The binder covers a patch of its target, a DUF4304 domain-containing protein, that is built from several helices, the strands beside them and a few loops. The patch is rich in arginine, with scattered aspartates and histidines, and it also offers nonpolar side chains such as methionine, leucine, valine and proline. The binder is a helical miniprotein of 69 residues. All structures and binding outcomes here are computed rather than measured.

Target sequence: MPLNGLFDNFVTAVGDQLAGYGFERGEDGPVFRLFSPEGDALIIEVQISDHSSRSEKVFYINVALVLAPKWAWDRQRTGRPDSELPRHHNGMWRRRLGSSGLWGDDQWRIADDGTAAEVSDRVRRHLEAIVPQLLPLLDRAVVLDGTPDILGPGGWLLRAWLLAEQGPTRELKHLLFAERPAHTHNSVPVRTVWNYANSRAAAEVSRRRYDGDGPSRN

Starting binder sequence: MDFYLDRDDRKQLRDAKNELYDRYPRYRDLIDDEFFRQLKRNKDSRGINVDMFLVEVYDRLEKLIKRRR

Here is the predicted structure of the unmutated complex.
Amino acid sequence: MPLNGLFDNFVTAVGDQLAGYGFERGEDGPVFRLFSPEGDALIIEVQISDHSSRSEKVFYINVALVLAPKWAWDRQRTGRPDSELPRHHNGMWRRRLGSSGLWGDDQWRIADDGTAAEVSDRVRRHLEAIVPQLLPLLDRAVVLDGTPDILGPGGWLLRAWLLAEQGPTRELKHLLFAERPAHTHNSVPVRTVWNYANSRAAAEVSRRRYDGDGPSRN
Amino acid sequence: MDFYLDRDDRKQLRDAKNELYDRYPRYRDLIDDEFFRQLKRNKDSRGINVDMFLVEVYDRLEKLIKRRR
Repeated sequence: MPLNGLFDNFVTAVGDQLAGYGFERGEDGPVFRLFSPEGDALIIEVQISDHSSRSEKVFYINVALVLAPKWAWDRQRTGRPDSELPRHHNGMWRRRLGSSGLWGDDQWRIADDGTAAEVSDRVRRHLEAIVPQLLPLLDRAVVLDGTPDILGPGGWLLRAWLLAEQGPTRELKHLLFAERPAHTHNSVPVRTVWNYANSRAAAEVSRRRYDGDGPSRN
Repeated sequence: MDFYLDRDDRKQLRDAKNELYDRYPRYRDLIDDEFFRQLKRNKDSRGINVDMFLVEVYDRLEKLIKRRR
């Protein structure tokens, strides 16, 4: 079979497996998305490497969690359409499936029927191992009630963005300015989520301003 | 395909790097290395998530600098 046909069959097999979990393939490429009702997304995306040639497809398999508030903020900041669907690089949590281990940045390679079969089988096993661990991340209570270990050192920021939808609450302040080390308090990630929280509070106060009551009485 | 960042992302990364140079004036080469390593890991022609990029840079730099103190 021609190389492009082998790769296309691989992508189709990934899509068929992921459809069992509810992922849908995008029309914009080998991108598979599963949305929560709030618009958060798990994304699995096959990314062709520049190391590909006429004799082999070399690629990454990206895994990402996109939070709807952060994606909306990023679209607004960069002037992108509200209808634009997120890609893996828009994720707040991003990892790669490794060809030599479950997680890793090493590339996958398809060059013939043999490598296509081997890669398809190994990716199927990797997805069986990781997708059930990822699905709970689409439940905001899971992220908000604690920082799941799978999210790693950046998990506090995901929790911060979810909290920030309610404005600059005491819980958000504690997370950003008491739990985080003092030298991080003026960092770009903290300033950005704090600015977002304040923009939410300002919008809420404007909408409810008739007697001086504010959203802090929710 | 080349690794592209939009204008606002470039500014945010440059400002963050300059803040790190001011905070850790003896570790300029280390800071440059960590930014380069993170850019390489985020190979994508459409951009990066700047916030998470910086969270990982800060976490790794703090560990590396702590070990050298």

Each mutant is made from, and compared with, the best design so far, which we call the parent sequence.

We begin with R46->Y, in the binder's loop between helices 2 and 3. This mutant's predicted engagement with the target fades. An aromatic ring replaces a flexible, positive side chain, but neither the starting design nor the mutant can be placed reliably on the target, so there are no contacts to explain the difference.

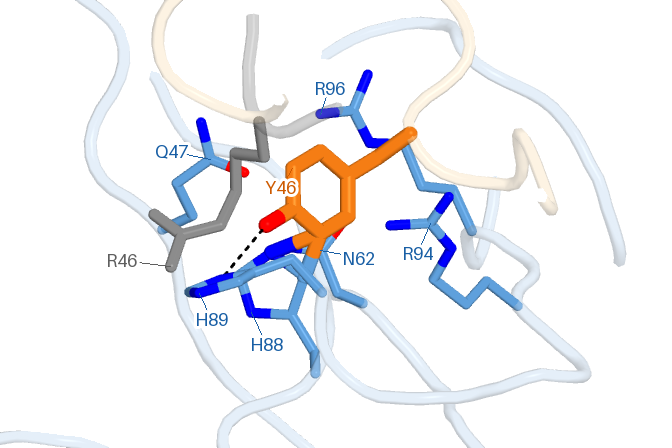
R46->Y with the two binders superimposed, showing the old side chain in gray, the new one in orange and target residues, including H88, H89 and R94, in blue. Each close-up shows one of several predicted models, with close polar atoms joined by dashes; the discussion ignores those that don't recur across predictions.

With G47->Q installed one position along, the design is expected to prove an inferior binder. Again the binding mode is uncertain both before and after. Glycine allows backbone shapes that other residues adopt poorly, so one possibility is that the loop needs that freedom.

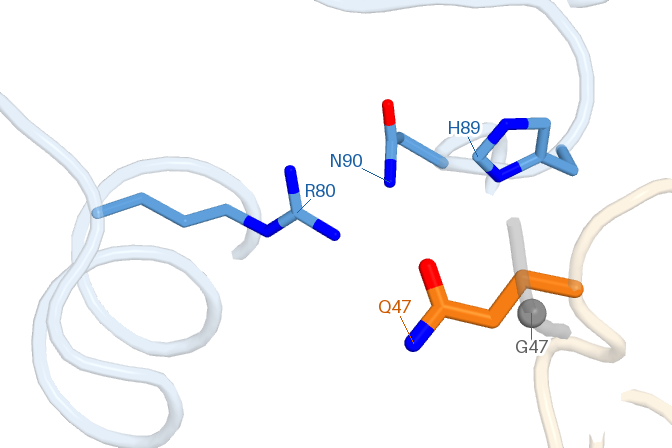
G47->Q, shown with target residues R80, H89 and N90.

Predicted binding under N49->D, in the same loop, is greatly improved. The binder now takes up a well-defined position, in which its D49 forms a salt bridge with target K70 and rests against target M92. Asparagine and aspartate are almost the same size, which suggests that the negative charge is what anchors the loop. This mutant becomes the parent sequence.

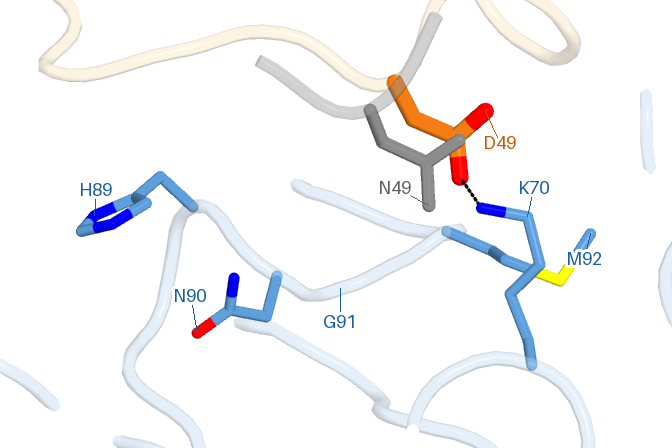
N49->D, shown with target residues including K70, H89 and M92.

The next mutant combines S45->W, G47->H and M52->L, and its modelled engagement fades sharply. In the parent sequence, S45 and the backbone of G47 hydrogen-bond to target R94, while M52, on helix 3, nestles among target M92, G154, L157 and L158. The mutant has no dependable placement. Bulky rings may crowd the loop, or branched leucine may fit less well than flexible methionine, but we cannot separate these effects.

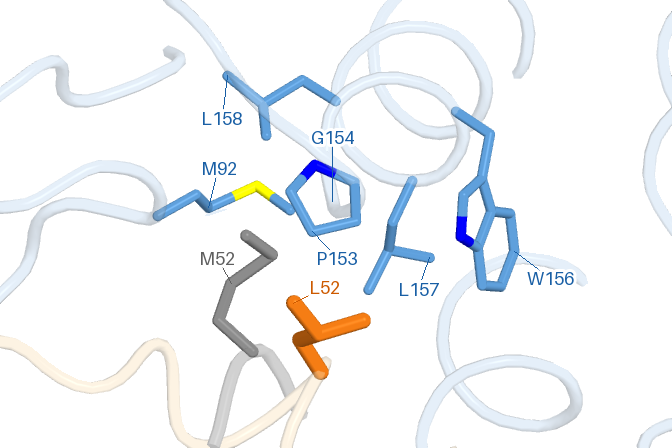
M52->L, shown with target residues including M92, G154, L157 and L158.

With K43->R, R46->Q and E56->D installed, the design is predicted to be a far inferior binder. Beforehand, the binder's K43 backbone hydrogen-bonds to target R96, its R46 lies against target H89, and its E56 grazes target R95 and P153. Afterwards the complex is poorly defined. Even a set of fairly conservative swaps can be costly, though no single one can be blamed here.

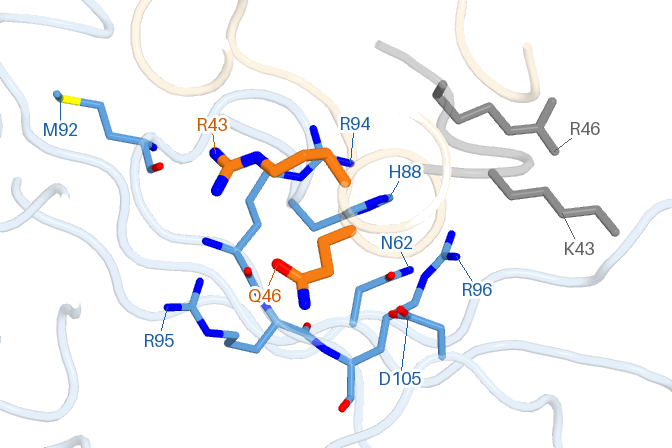
R46->Q and K43->R on superimposed binders, with target residues including H88, R94, R95 and R96.

Binding under N42->E, on binder helix 2, is severely impaired in the prediction. N42 only brushes target R94 in the parent sequence, yet the mutant loses its settled position altogether. You might expect a glutamate to welcome a nearby arginine, and the contacts do not explain the result. Evidently, adding negative charge is no general recipe for this basic surface.

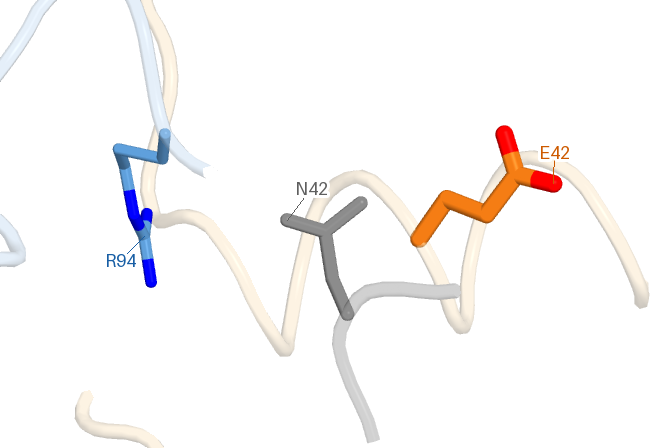
N42->E on superimposed binders, with target R94.

The L54->N mutant's computed engagement falls steeply. The binder's L54, on helix 3, sits against target V188 and P189, and with asparagine there no clear binding mode remains. Valine and proline side chains offer an amide no hydrogen-bond partners, so the mutation probably trades a favorable hydrophobic contact for a polar group that would rather stay in water.

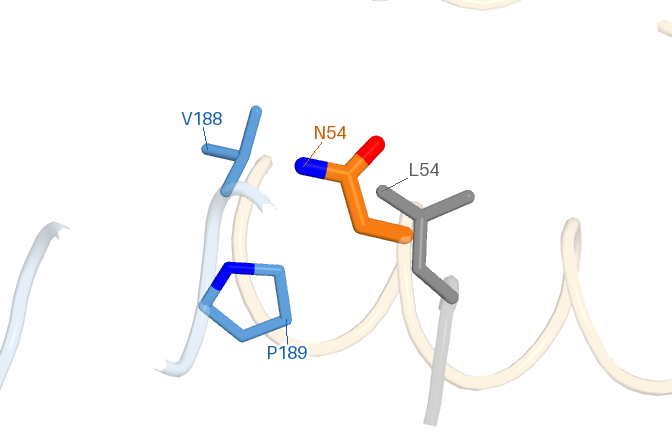
L54->N, shown with target V188 and P189.

With D8->Y installed on helix 1, the design is expected to prove a far superior binder. D8 makes no lasting contact with the target, whereas Y8 lies against target R77. An aromatic ring offers a broad face to arginine's flat, charged end, which plausibly accounts for the gain. Elsewhere, binder E19 acquires a salt bridge with target R191, and binder R41 is relieved of a close approach to the similarly charged target R95, although the backbone hydrogen bond from binder K43 to target R96 is lost. The parent sequence now carries N49->D and D8->Y.

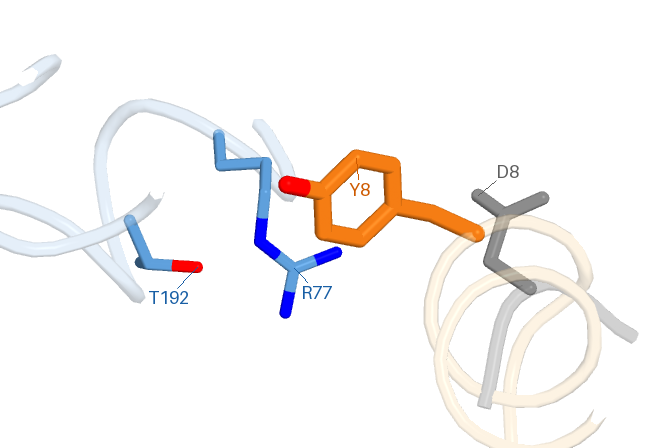
D8->Y, shown with target R77 and T192.

Modelled binding under L54->I is impaired. Isoleucine still meets target V188 and P189, but binder D51 loses its hydrogen bond to target T192, and binder Y58 loses its contact with target P189. Isoleucine branches closer to the backbone than leucine and may nudge helix 3. Notice that a mutation can keep its own contacts while disturbing those of its neighbors.

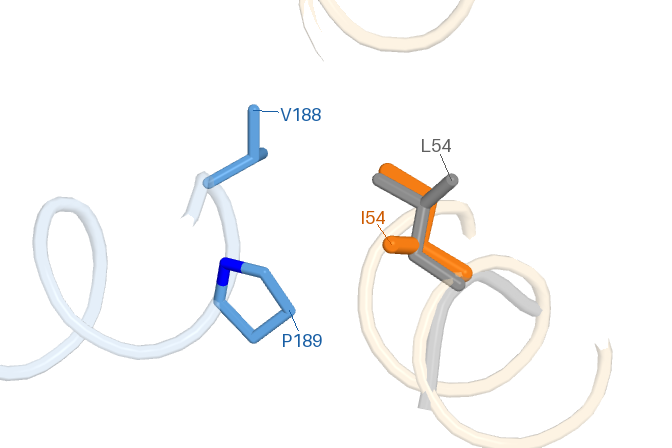
L54->I, shown with target V188 and P189.

The R46->G mutant's engagement is predicted to remain steady. Binder R46 leans on target H89 but also brings its positive charge near target R87. Glycine removes that repulsion and keeps only a faint touch on H89, while binder D51 gains a salt bridge with target K70. The gains and losses seem to cancel, and the parent sequence is unchanged.

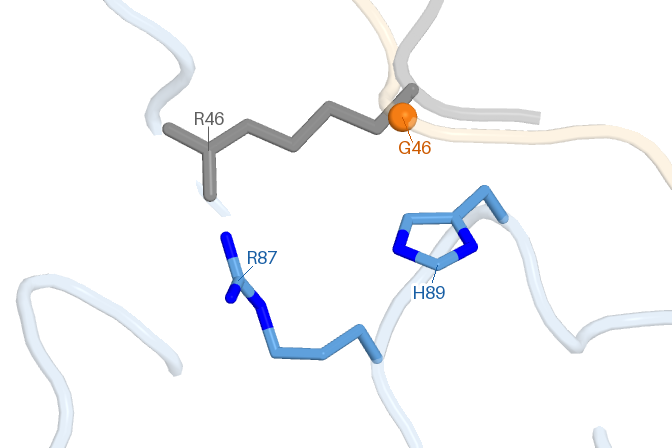
R46->G, shown with target R87 and H89.

With E56->D installed by itself, the design is computed to be a roughly equivalent binder. In the current parent sequence, E56 forms a salt bridge with target R95, whereas the shorter aspartate merely skims target P153. That bridge apparently contributes little, as is common when water competes for both charges. E56 is retained.

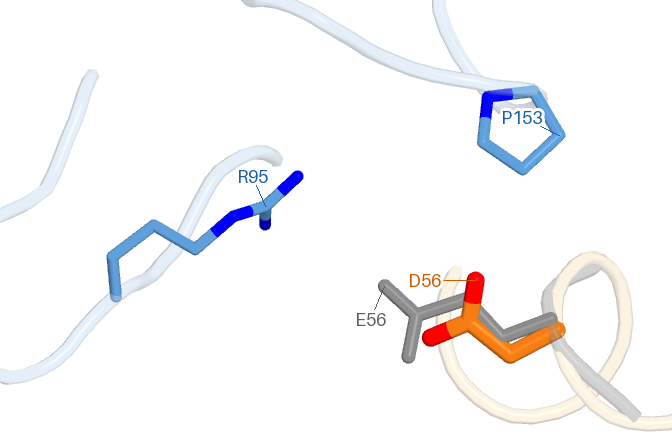
E56->D, shown with target R95 and P153.

Predicted binding under Y8->E is greatly impaired. Where the tyrosine rests on target R77, the glutamate hardly reaches it. Both acidic residues have now fared much worse than tyrosine at this position, which suggests that packing against this arginine matters more than offering it an opposite charge.

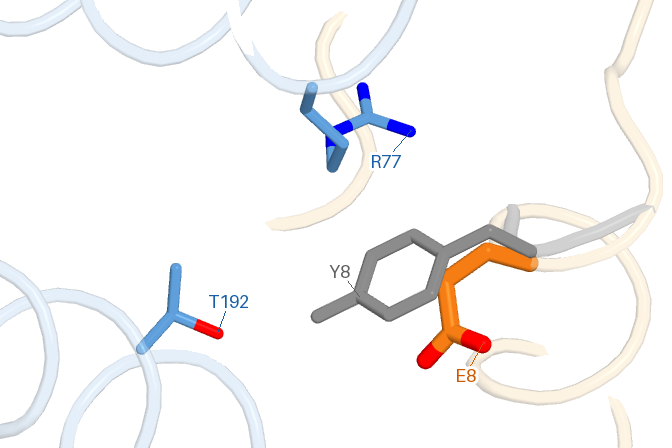
Y8->E, shown with target R77 and T192.

The G47->S mutant's engagement is expected to fade. Serine keeps the backbone hydrogen bond to target R94 and adds contact with target H89, but its neighbors rearrange. Binder S45 gains a hydrogen bond to target R96, binder R46 leaves target H89 for a salt bridge with target D50, and binder E56 loses its bridge to target R95. New contacts need not add up to a better interface. As with G47->Q, a reasonable inference is that the loop sits best with glycine here.

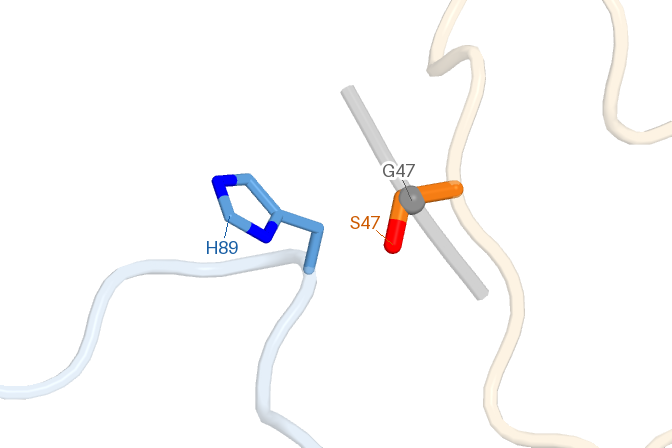
G47->S, shown with target H89.

With D15->E, R46->G and L54->I installed together, the design is predicted to prove a superior binder. On binder helix 1, D15 has no stable partner, but the longer E15 reaches target R191 to form a salt bridge. Binder E19 gives up its own bridge to R191 and hydrogen-bonds to the side chain and backbone of target S187, while binder R23 trades contact with target H183 for a hydrogen bond to target H185. Binder G46 again avoids the repulsion from target R87, binder I54 stays against target V188 and P189, and binder D44 loses a hydrogen bond to target Y60.

It is tempting to credit E15, since R46->G alone is neutral and L54->I alone is unfavorable. However, D15->E is never tested by itself, and mutations can depend on one another, so the gain belongs to the set. All three enter the parent sequence.

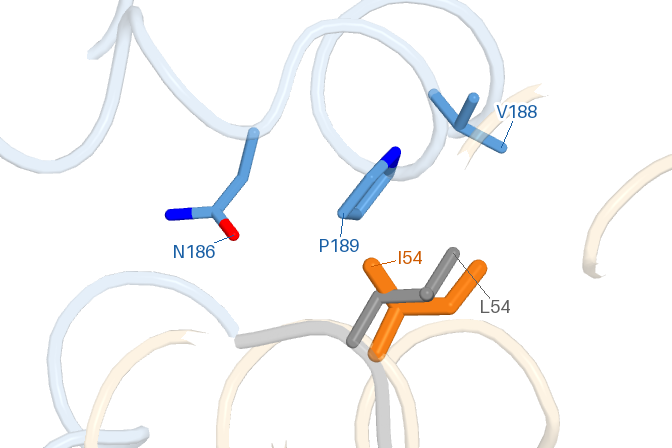
L54->I, shown with target N186, V188 and P189.

Computed binding under I48->S is severely impaired. The binder's I48 makes only glancing contact with target H89 and R94, yet with serine the binder no longer finds a definite position. Such light contacts do not explain so large a loss. Perhaps the hydrophobic side chain braces the loop that presents the neighboring D49.

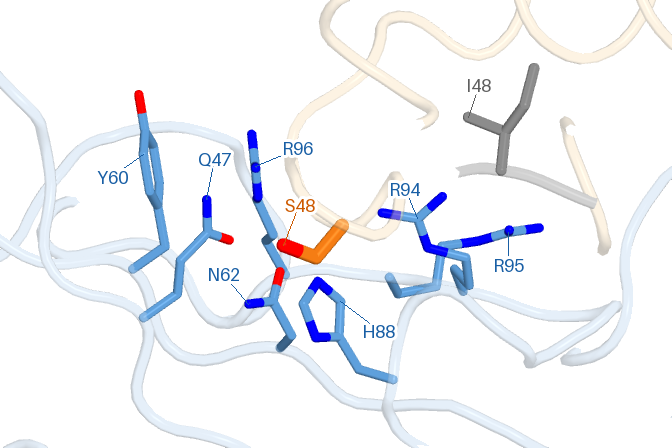
I48->S on superimposed binders, with target residues including Y60, H88 and R94.

For the mutant carrying E15->D, S45->D and M52->Q, predicted engagement fades markedly. The binder shifts on the target. Its residue 15 loses the salt bridge with target R191, its residue 45 loses the hydrogen bond to target R94, and its Q52 touches only target G154, abandoning M92, L157 and L158. Binder E19 returns from target S187 to R191, and binder R23 loses its hydrogen bond to target H185. Polar glutamine seems a poor match for a nonpolar pocket, but each mutation removes a contact and any could contribute.

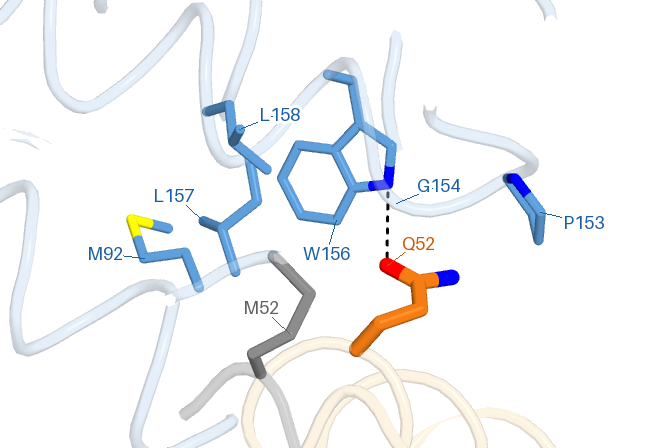
M52->Q, shown with target residues including M92, G154, L157 and L158.

With G47->Y, D51->W and M52->L installed, the design is expected to be a far inferior binder. In the parent sequence, G47 lightly touches target H89 and R94, D51 fits against target P189 and T192 and hydrogen-bonds to the latter, and M52 occupies the pocket by target L157 and L158. The mutant cannot be placed with any certainty. Large aromatics may overfill sites suited to small residues, though the individual effects are unresolved. M52->L appears in two poorly ranked mutants, but both also replace G47, so its own cost is unknown.

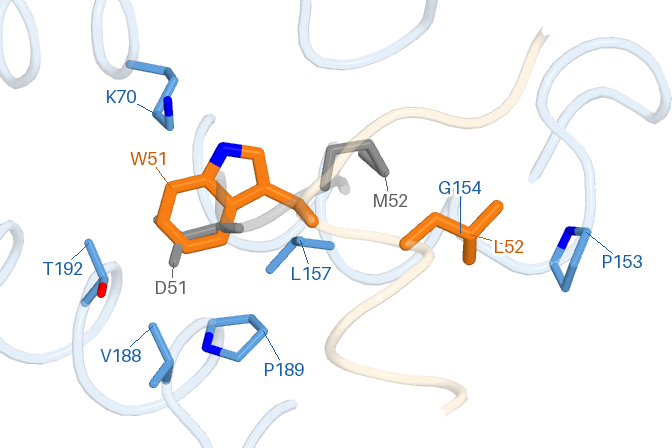
D51->W and M52->L, shown with target residues including K70, L157, P189 and T192.

The best design overall carries D8->Y, D15->E, R46->G, N49->D and L54->I. It is predicted to bind far better than the starting design, and its modelled interface is well defined.

Final binder sequence: MDFYLDRYDRKQLREAKNELYDRYPRYRDLIDDEFFRQLKRNKDSGGIDVDMFIVEVYDRLEKLIKRRR

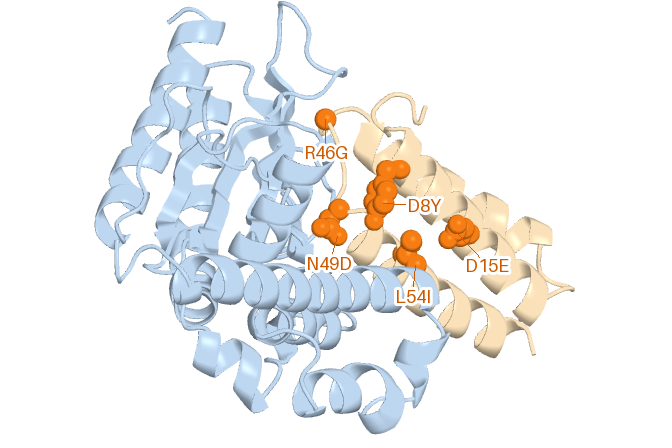
The whole final complex, with the target in pale blue, the binder in pale orange and the side chains that differ from the start as orange spheres.

For this target, the predictions favor a binder that combines precisely placed charges with close nonpolar packing. The clearest preferences are aspartate at binder position 49, paired with target K70, and tyrosine at position 8, lying on target R77. Further along helix 1, the best design uses E15 to reach target R191 and E19 to hydrogen-bond to target S187, an arrangement supported only by combined mutations. On helix 3, position 54 needs a hydrophobic side chain against target V188 and P189. Leucine wins the direct comparison, although isoleucine serves in the best combination. Binder M52 in its nonpolar pocket, D51 beside target T192 and S45 beside target R94 are worth keeping, with the caution that none is changed in isolation.

In and around the binder's loop, the predictions favor asparagine at 42, glycine at 47 and isoleucine at 48, however modest their contacts look. There is more latitude at 46, which accepts glycine, and at 56, which accepts aspartate. The changes to avoid are acidic residues at 8, glutamate at 42, small polar residues at 48 or 54, and added side chains at 47. A negative charge appears to help on this arginine-rich surface only where it reaches a suitable partner without sacrificing packing or the shape of the loop.